# Fitting a minibinder to a spider Pre-C2HC domain

A phenylalanine sits on a strand of this target, flanked in sequence by an arginine and a lysine, in a site that mixes greasy side chains with positive charges. The target is a Pre-C2HC domain-containing protein from Argiope bruennichi, possibly just one domain of it, and the binder is a 68-residue minibinder. All structures here are modeled, so every effect on binding is a prediction rather than a measurement.

Target sequence: MSFICLGENSTVLIYPKEEKPNTNVQDLLKKELQQSETTVKIKSVRRIQKGGLAITCKREEGLQKFTETLKEKEAITENTTTKRPGMRHPSIIIYNVPNNIQMEDVQKAIRAHTENPEHLKLRFKMRGRTKDTSHLILEAPSEAFHLKNLRRIAVYWEMFHLREFHHVKRC

Starting binder: GIEKEKHENYYDLKLRKGGRTYYAVAEFDEDAGYAELWVEKSMSERNIKELADVVRKKFDVVEVVILN

This is the structural model for those sequences.
Amino acid sequence: MSFICLGENSTVLIYPKEEKPNTNVQDLLKKELQQSETTVKIKSVRRIQKGGLAITCKREEGLQKFTETLKEKEAITENTTTKRPGMRHPSIIIYNVPNNIQMEDVQKAIRAHTENPEHLKLRFKMRGRTKDTSHLILEAPSEAFHLKNLRRIAVYWEMFHLREFHHVKRC
Amino acid sequence: GIEKEKHENYYDLKLRKGGRTYYAVAEFDEDAGYAELWVEKSMSERNIKELADVVRKKFDVVEVVILN
């Protein structure tokens, strides 16, 4: 599985910690970073849901330096959490599943190959390569979830190609 | 043209061109202004760009995922 970034922009989301829900993220960042150098070129700053802030840099390198600067400030790390868009638990892609196959049957087949019986979350379906099929993109329940190099899975009497996908940014 | 069908967290996209239909998915986080454009390996760079340009009209950050 390959990931190609067509844009140069990189974004981080910064939220108040759950135990500190009244944190004003923008004011905190302004206070703690006002004496930082301006070598990091921030393209945009947006308020988002849950009192969060979205910071976009033109280049990934700039965002990484910005994020490291945040980690150096105890007031920031004690009161906020960060999230990169697109960073998820591993995903499982099952190719060309007939549209009439129920998701529960797919889940049952997957659970037969894992020690973790938890339900995988459906991210989305996309049109399969053959008529009346879909690719199923499922999110693993945790980072520790593994299918031990499973490459095919049986549902009823058919074998379907399966791959694990880890989001890796390559810009 | 490009047709969009919106779901809770993704769009089904159809690009109709030369009598053919090309399919893609744009999974999104509206608050973050972020989308991932999922396409088949066989999709041409030109068609990927057309789809990505449409997605960039709604989202600040668009990343492309190519299926093997």

The target's Phe124 initially meets binder residues Tyr10, Val25, Glu27 and Trp38. Each candidate is built on, and compared with, the incumbent, the best design so far.

## 1. D31Y+W38L+V65M

D31Y+W38L+V65M is predicted to diminish binding sharply. On binder strand 4, Leu38 keeps the target's Phe124 and Phe165 but loses Met126 and Ile137, which the larger tryptophan reaches. Met65 trades target Phe3 for Phe165 and His167, loop residue Tyr31 finds target Lys17 and Glu18, and the pose shifts. Poorer hydrophobic coverage is a plausible cause, though no change is isolated.

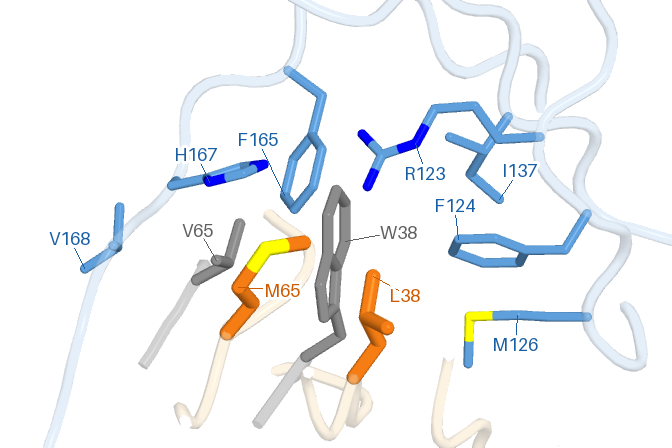
W38L and V65M near target Phe124, Met126 and Phe165, with old side chains gray, new ones orange and target residues blue. Here and below, any dashes link polar atoms that lie close in one sampled model; the discussion ignores those that don't recur across predictions.

## 2. D31G+V39I+R56W

With D31G+V39I+R56W, the design is far less likely to bind, by the model. Gly31 only grazes the target, Ile39 has no lasting partner, and Trp56 on the helix reaches target Met1. The binder shifts, and its Glu40 stops packing against target Arg129. Either a looser loop or a bulkier helix could be responsible.

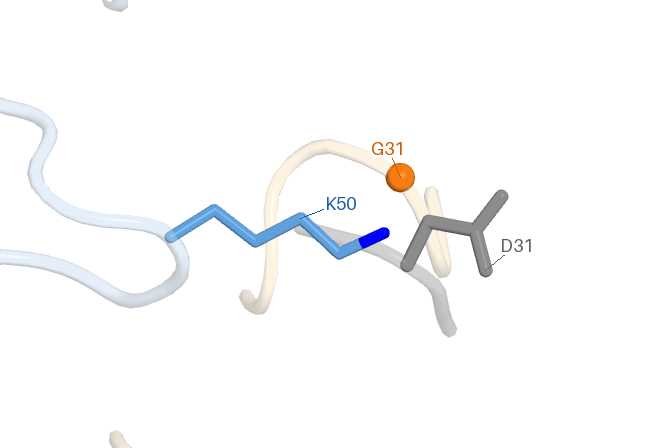
D31G near target Lys50, with the old binder laid onto the new pose.

## 3. N68V

N68V alone is predicted to diminish binding greatly. The binder's last residue gives up a backbone hydrogen bond to target Arg129 and lies against Val168 and Lys169 instead, in a shifted pose. Valine has the same backbone groups, so the likely issue is a nonpolar side chain drawing the tail to another spot.

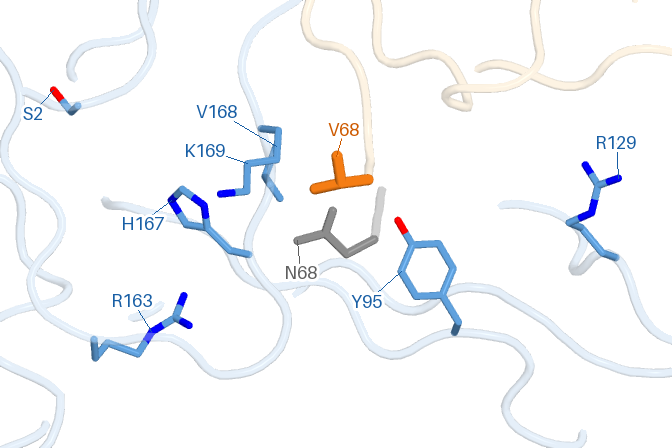
N68V with target Arg129, Val168 and Lys169.

## 4. E30K+D31S+V61I

The model finds E30K+D31S+V61I much less likely to bind. It cannot place this candidate with confidence, so there are no new contacts to read. Losing the acids at binder loop positions 30 and 31, and adding a lysine, may suit this basic site poorly.

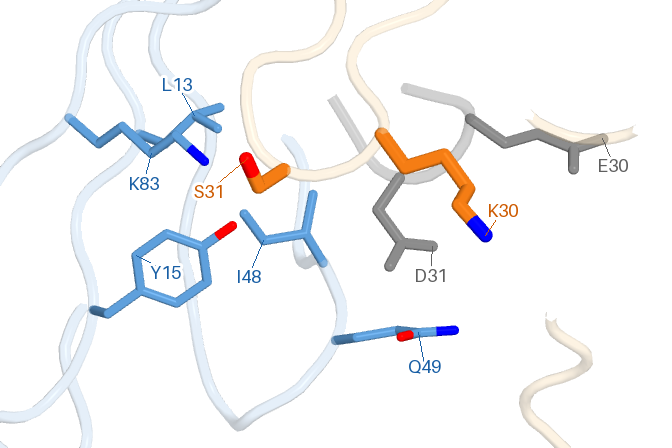
D31S and E30K laid onto the earlier pose, near target Tyr15, Gln49 and Lys83.

## 5. W38Y+V61D+V64I

Predicted binding is essentially unchanged by W38Y+V61D+V64I. Tyr38 keeps target Phe124 and hydrogen-bonds to Arg123, but loses Met126, Ile137 and Phe165. On strand 5, Asp61 forms a salt bridge with target Lys169, while Ile64 leaves target Leu6. Polar gains may offset the lost packing. The starting design remains the incumbent.

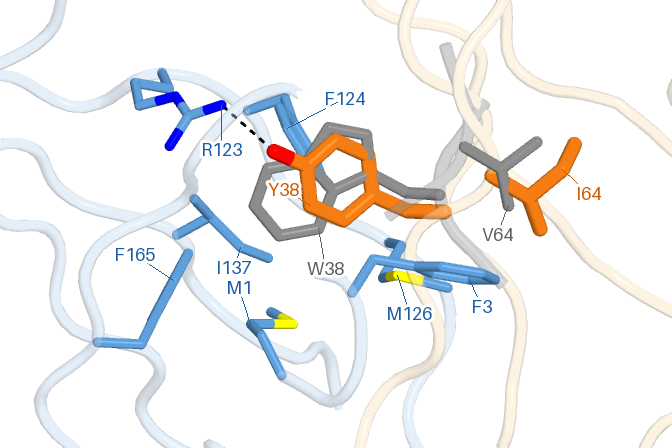
W38Y and V64I with target Phe3, Arg123, Phe124 and Met126.

## 6. E40I+I66V+L67V

E40I+I66V+L67V is predicted to diminish binding. Loop residue Ile40 cannot reproduce glutamate's salt bridge to target Arg129 or its hydrogen bond to His135. Val66 loses target Ile4, and Val67 keeps Ile93 and adds Tyr95 but drops Met1, Met126 and His135. Both the missing charge and the shorter side chains could contribute.

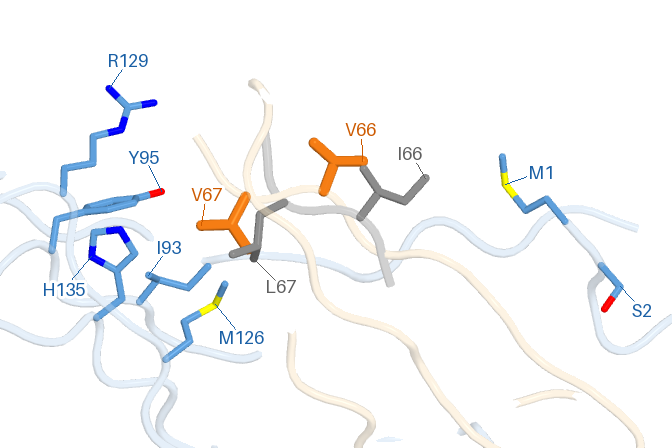
L67V and I66V near target Ile93, Tyr95 and Met126.

## 7. E40Q

The binder carrying only E40Q is less likely to bind, by the model. Gln40 hydrogen-bonds to the backbone of target Arg127, abandoning Arg129 and His135, and binder Asn68 also loses its bond to Arg129. Glutamine is nearly glutamate's shape, which suggests that the negative charge is what matters.

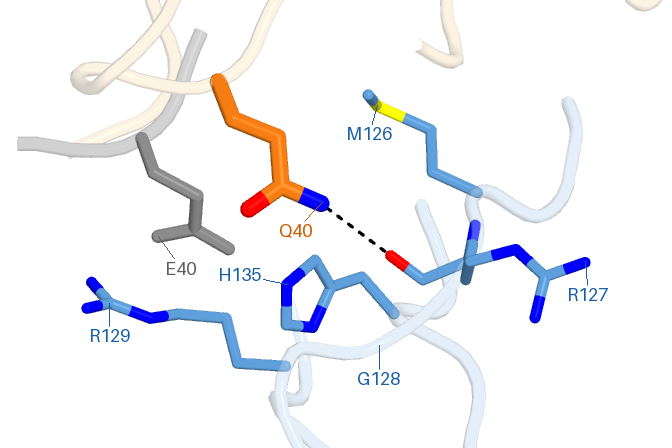
E40Q with target Arg127, Arg129 and His135.

## 8. R56L+V61K+V65I

R56L+V61K+V65I is predicted to boost binding. Leu56 rests against target Leu6, where arginine has no steady partner. Lys61 moves from target Thr11 to Gly7 and Asn9, and Ile65 extends from target Phe3 to Met1 and Phe165. Binder Asp31 also gains a hydrogen bond to target Tyr15. Better nonpolar contact along the target's first strand is a reasonable explanation, and all three changes enter the incumbent.

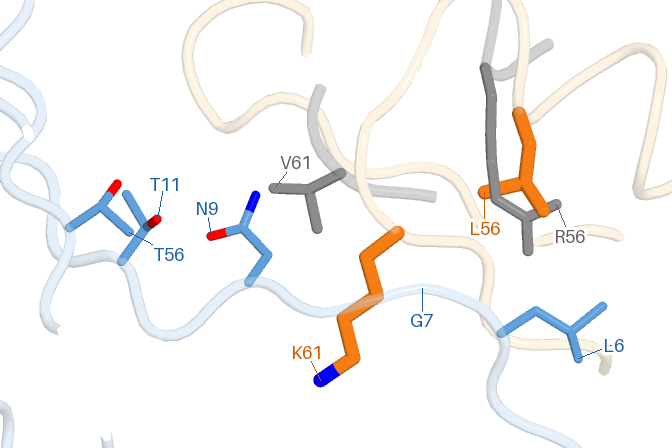
V61K and R56L with target Leu6, Gly7, Asn9 and Thr11.

## 9. D60M

A large drop in predicted binding follows D60M. In the loop before strand 5, Asp60 lies against target Asn9, whereas Met60 finds no stable partner and the binder docks differently. That local loss hardly explains so much; aspartate may also help shape the loop.

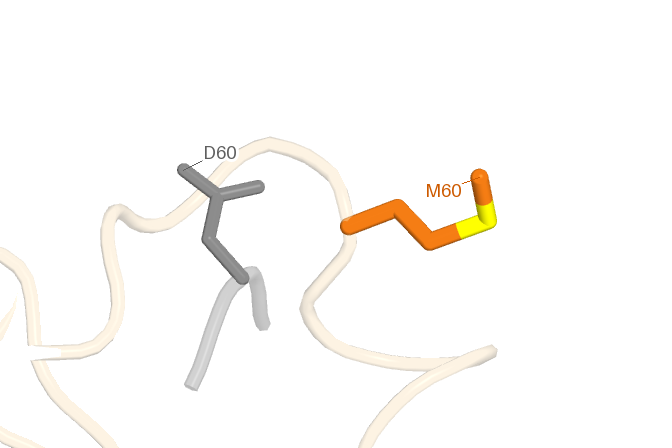
D60M, with the old binder laid onto the new pose and no target residue close enough to draw.

## 10. V25Y+V62I+L67E

V25Y+V62I+L67E leaves the design far less likely to bind, by the model. No reliable pose emerges. In the incumbent, Val25 touches target Phe124 and Met126, Val62 pairs its backbone with target Leu6, and Leu67 meets target Met126 and His135. Tyrosine may crowd the hydrophobic patch, or glutamate may bring an unwelcome charge to it.

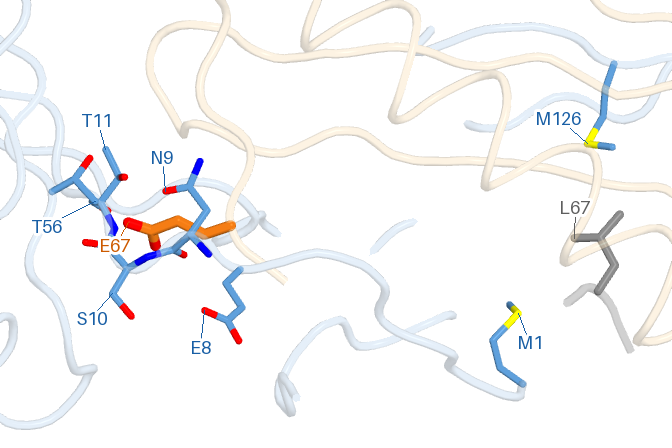
L67E laid onto the earlier pose, near target Met1 and Met126.

## 11. E27A+G33N+N68D

By the model, E27A+G33N+N68D is more likely to bind. Ala27 on strand 3 keeps target Phe124 while surrendering salt bridges to Arg88 and Arg123. Asn33 adds a backbone hydrogen bond to target Asn9. Asp68 retains the tail's bonds to target Met1 and Arg129, adding one to Tyr95 and a salt bridge with Arg163. An acid seems well suited between these arginines, although the credit cannot be divided. All three changes are carried forward.

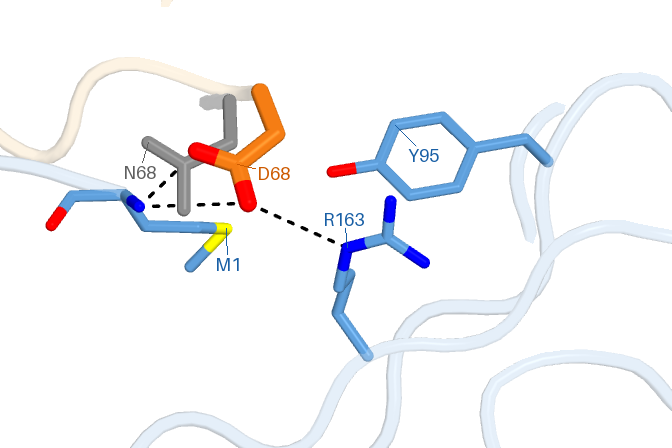
N68D with target Met1, Tyr95 and Arg163.

## 12. D12E+V25A+A32M

D12E+V25A+A32M is predicted to diminish binding severely. Glu12 gains a salt bridge with target Arg127, and Ala25 still touches Phe124 and Met126. Met32, however, trades target Pro85 for Gly86, and binder positions 32 and 33 both lose their backbone bonds to target Asn9. Methionine may be too large for this loop, and alanine may fill less space at position 25.

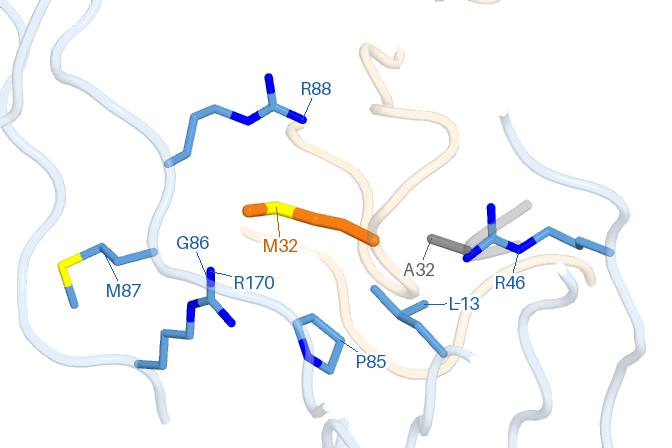
A32M near target Leu13, Pro85 and Gly86.

## 13. E63D

The single change E63D is predicted to boost binding. Asp63 on strand 5 keeps target Phe3, leaves Cys171 and forms a salt bridge with Arg170. Nearby, binder Ile65 and Ile66 gain packing against target Phe3 and Ser2, though Val25 loses target Met126. The charge is the same, so the shorter side chain probably positions it better. Asp63 joins the incumbent.

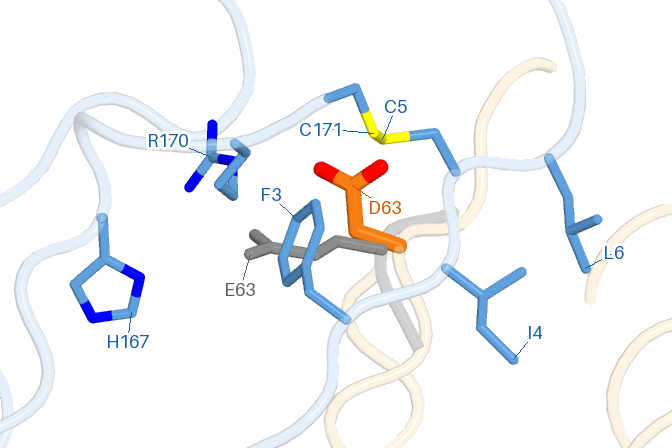
E63D with target Phe3, Arg170 and Cys171.

## 14. V39A

V39A makes no appreciable difference to predicted binding. Valine and alanine both merely brush target Met126, so this strand 4 side chain appears to add little to the interface. Binder Asp60 gains a backbone bond to target Glu8, without evident benefit. The incumbent keeps Val39.

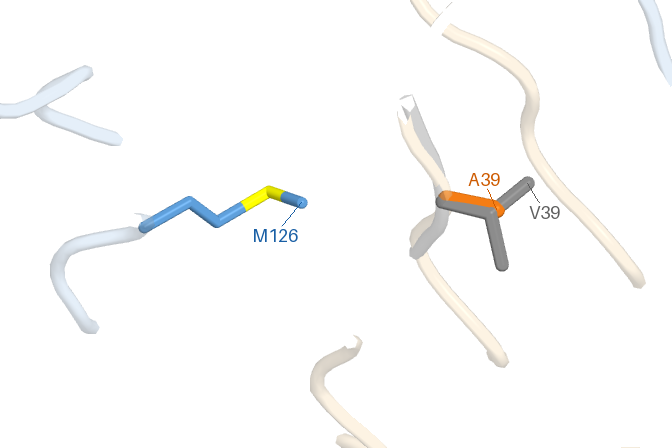
V39A beside target Met126.

## 15. A27G+V39I+K61A

With A27G+V39I+K61A, the model rates binding as much less likely. The candidate has no trustworthy placement. Glycine removes the methyl group that meets target Phe124 and may weaken strand 3, while Ala61 lacks the long chain that lies against target Asn9. Neither explanation can be separated from an effect of Ile39.

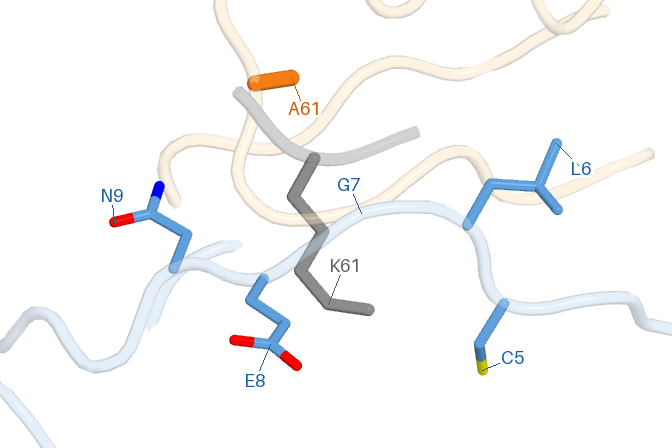
K61A laid onto the earlier pose, near target Gly7, Glu8 and Asn9.

## 16. A27E+V39A+E40L

Predicted binding falls steeply with A27E+V39A+E40L. Glu27 recovers its salt bridges to target Arg88 and Arg123, and Ala39, neutral on its own, stays peripheral. Leu40 settles against target Met126 and forfeits Arg129 and His135. Given E40Q, that loss is the leading suspect, and the restored bridges do not rescue the candidate.

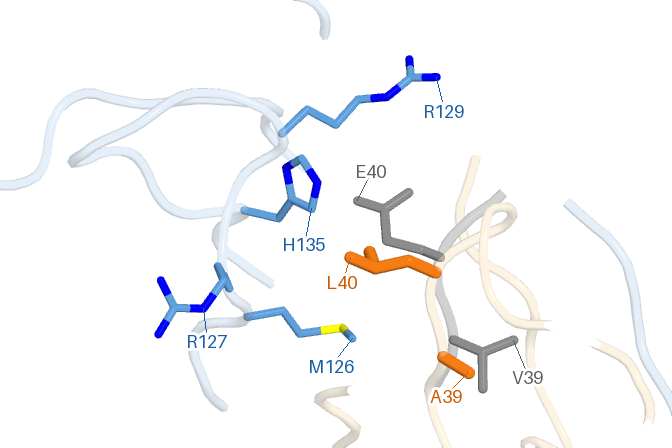
E40L and V39A with target Met126, Arg129 and His135.

## 17. E40Y+D60M+V62M

E40Y+D60M+V62M is far less likely to bind, by the model. Tyr40 lies against target Met126 and Arg127 in place of Arg129 and His135. Met60 makes only glancing contacts, while Met62 keeps its backbone bond to target Leu6 and adds packing there. The binder's tail also loosens. Replacing either acid is already unfavorable alone, which probably accounts for the result.

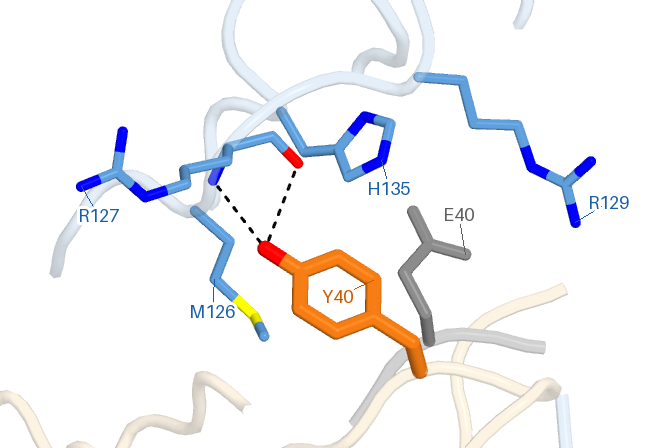
E40Y with target Met126, Arg127, Arg129 and His135.

## 18. Y10K+D31Q+I65V

Y10K+D31Q+I65V is predicted to diminish binding substantially. Lys10 on strand 2 still touches target Phe124 and bonds to the Lys125 backbone, but Val65 loses target Phe3. Gln31 holds target Tyr15 through its backbone and meets Lys50, giving up aspartate's contacts with Arg46, Ile48 and Gln49. Binder Ala32 and Asn33 release target Asn9. A disturbed loop may be the cause, though each change could contribute.

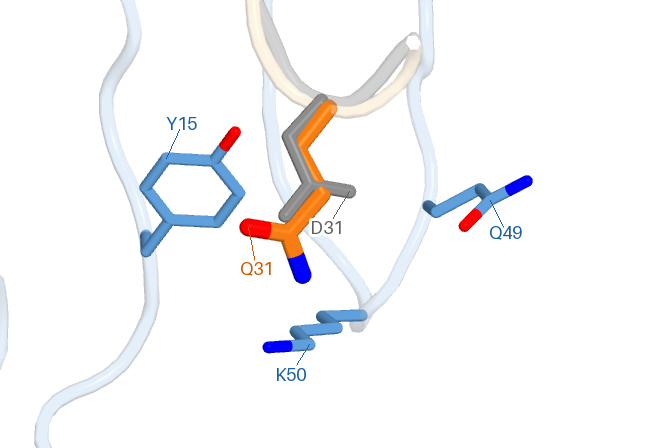
D31Q near target Tyr15, Gln49 and Lys50, with the old binder laid onto the new pose.

## The resulting design

Candidate 13 is the overall best, carrying E27A+G33N+R56L+V61K+E63D+V65I+N68D. Its interface is modeled with confidence, and it is predicted to bind far better than the starting design.

Final binder: GIEKEKHENYYDLKLRKGGRTYYAVAAFDEDANYAELWVEKSMSERNIKELADVVLKKFDKVDVIILD

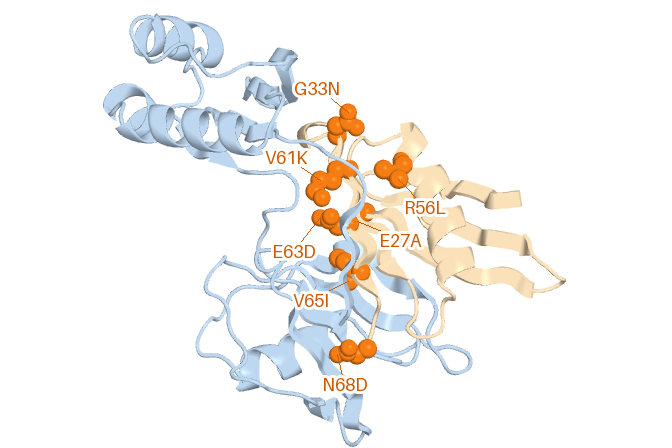
The whole final complex, with the target pale blue, the binder pale orange and side chains that differ from the start as orange spheres.

## What this target wants

The predictions favor a nonpolar center. Binder Tyr10, Val25, Ala27 and Trp38 gather around target Phe124, with the tryptophan also reaching Ile93, Met126 and Ile137, and Leu67 lying against Met126 and His135. Position 38 seems to need a large ring, since tyrosine is tolerated in one combination. Binder positions 62, 64 and 66 pair their backbones with the target's first strand, supported by Leu56 against target Leu6 and Ile65 against Phe3 and Phe165.

Around that center, the model favors well-placed acids: binder Glu40 for target Arg129 and His135, Asp63 for Arg170, and Asp68 for Arg163. Single changes support Glu40, Asp63 and Asp60, while the case for Asp68 comes from a combination. The binder loop of Asp31, Ala32 and Asn33 appears best kept compact and able to hydrogen-bond to target Asn9, Tyr15 and Gln49, though that too rests on combined changes.

The predictions argue against an uncharged residue at binder position 40, methionine at 60 and valine at 68, and more tentatively against replacing Asp31 or Leu67. A salt bridge alone is no guarantee of better predicted binding, as the best design does without those of Glu27.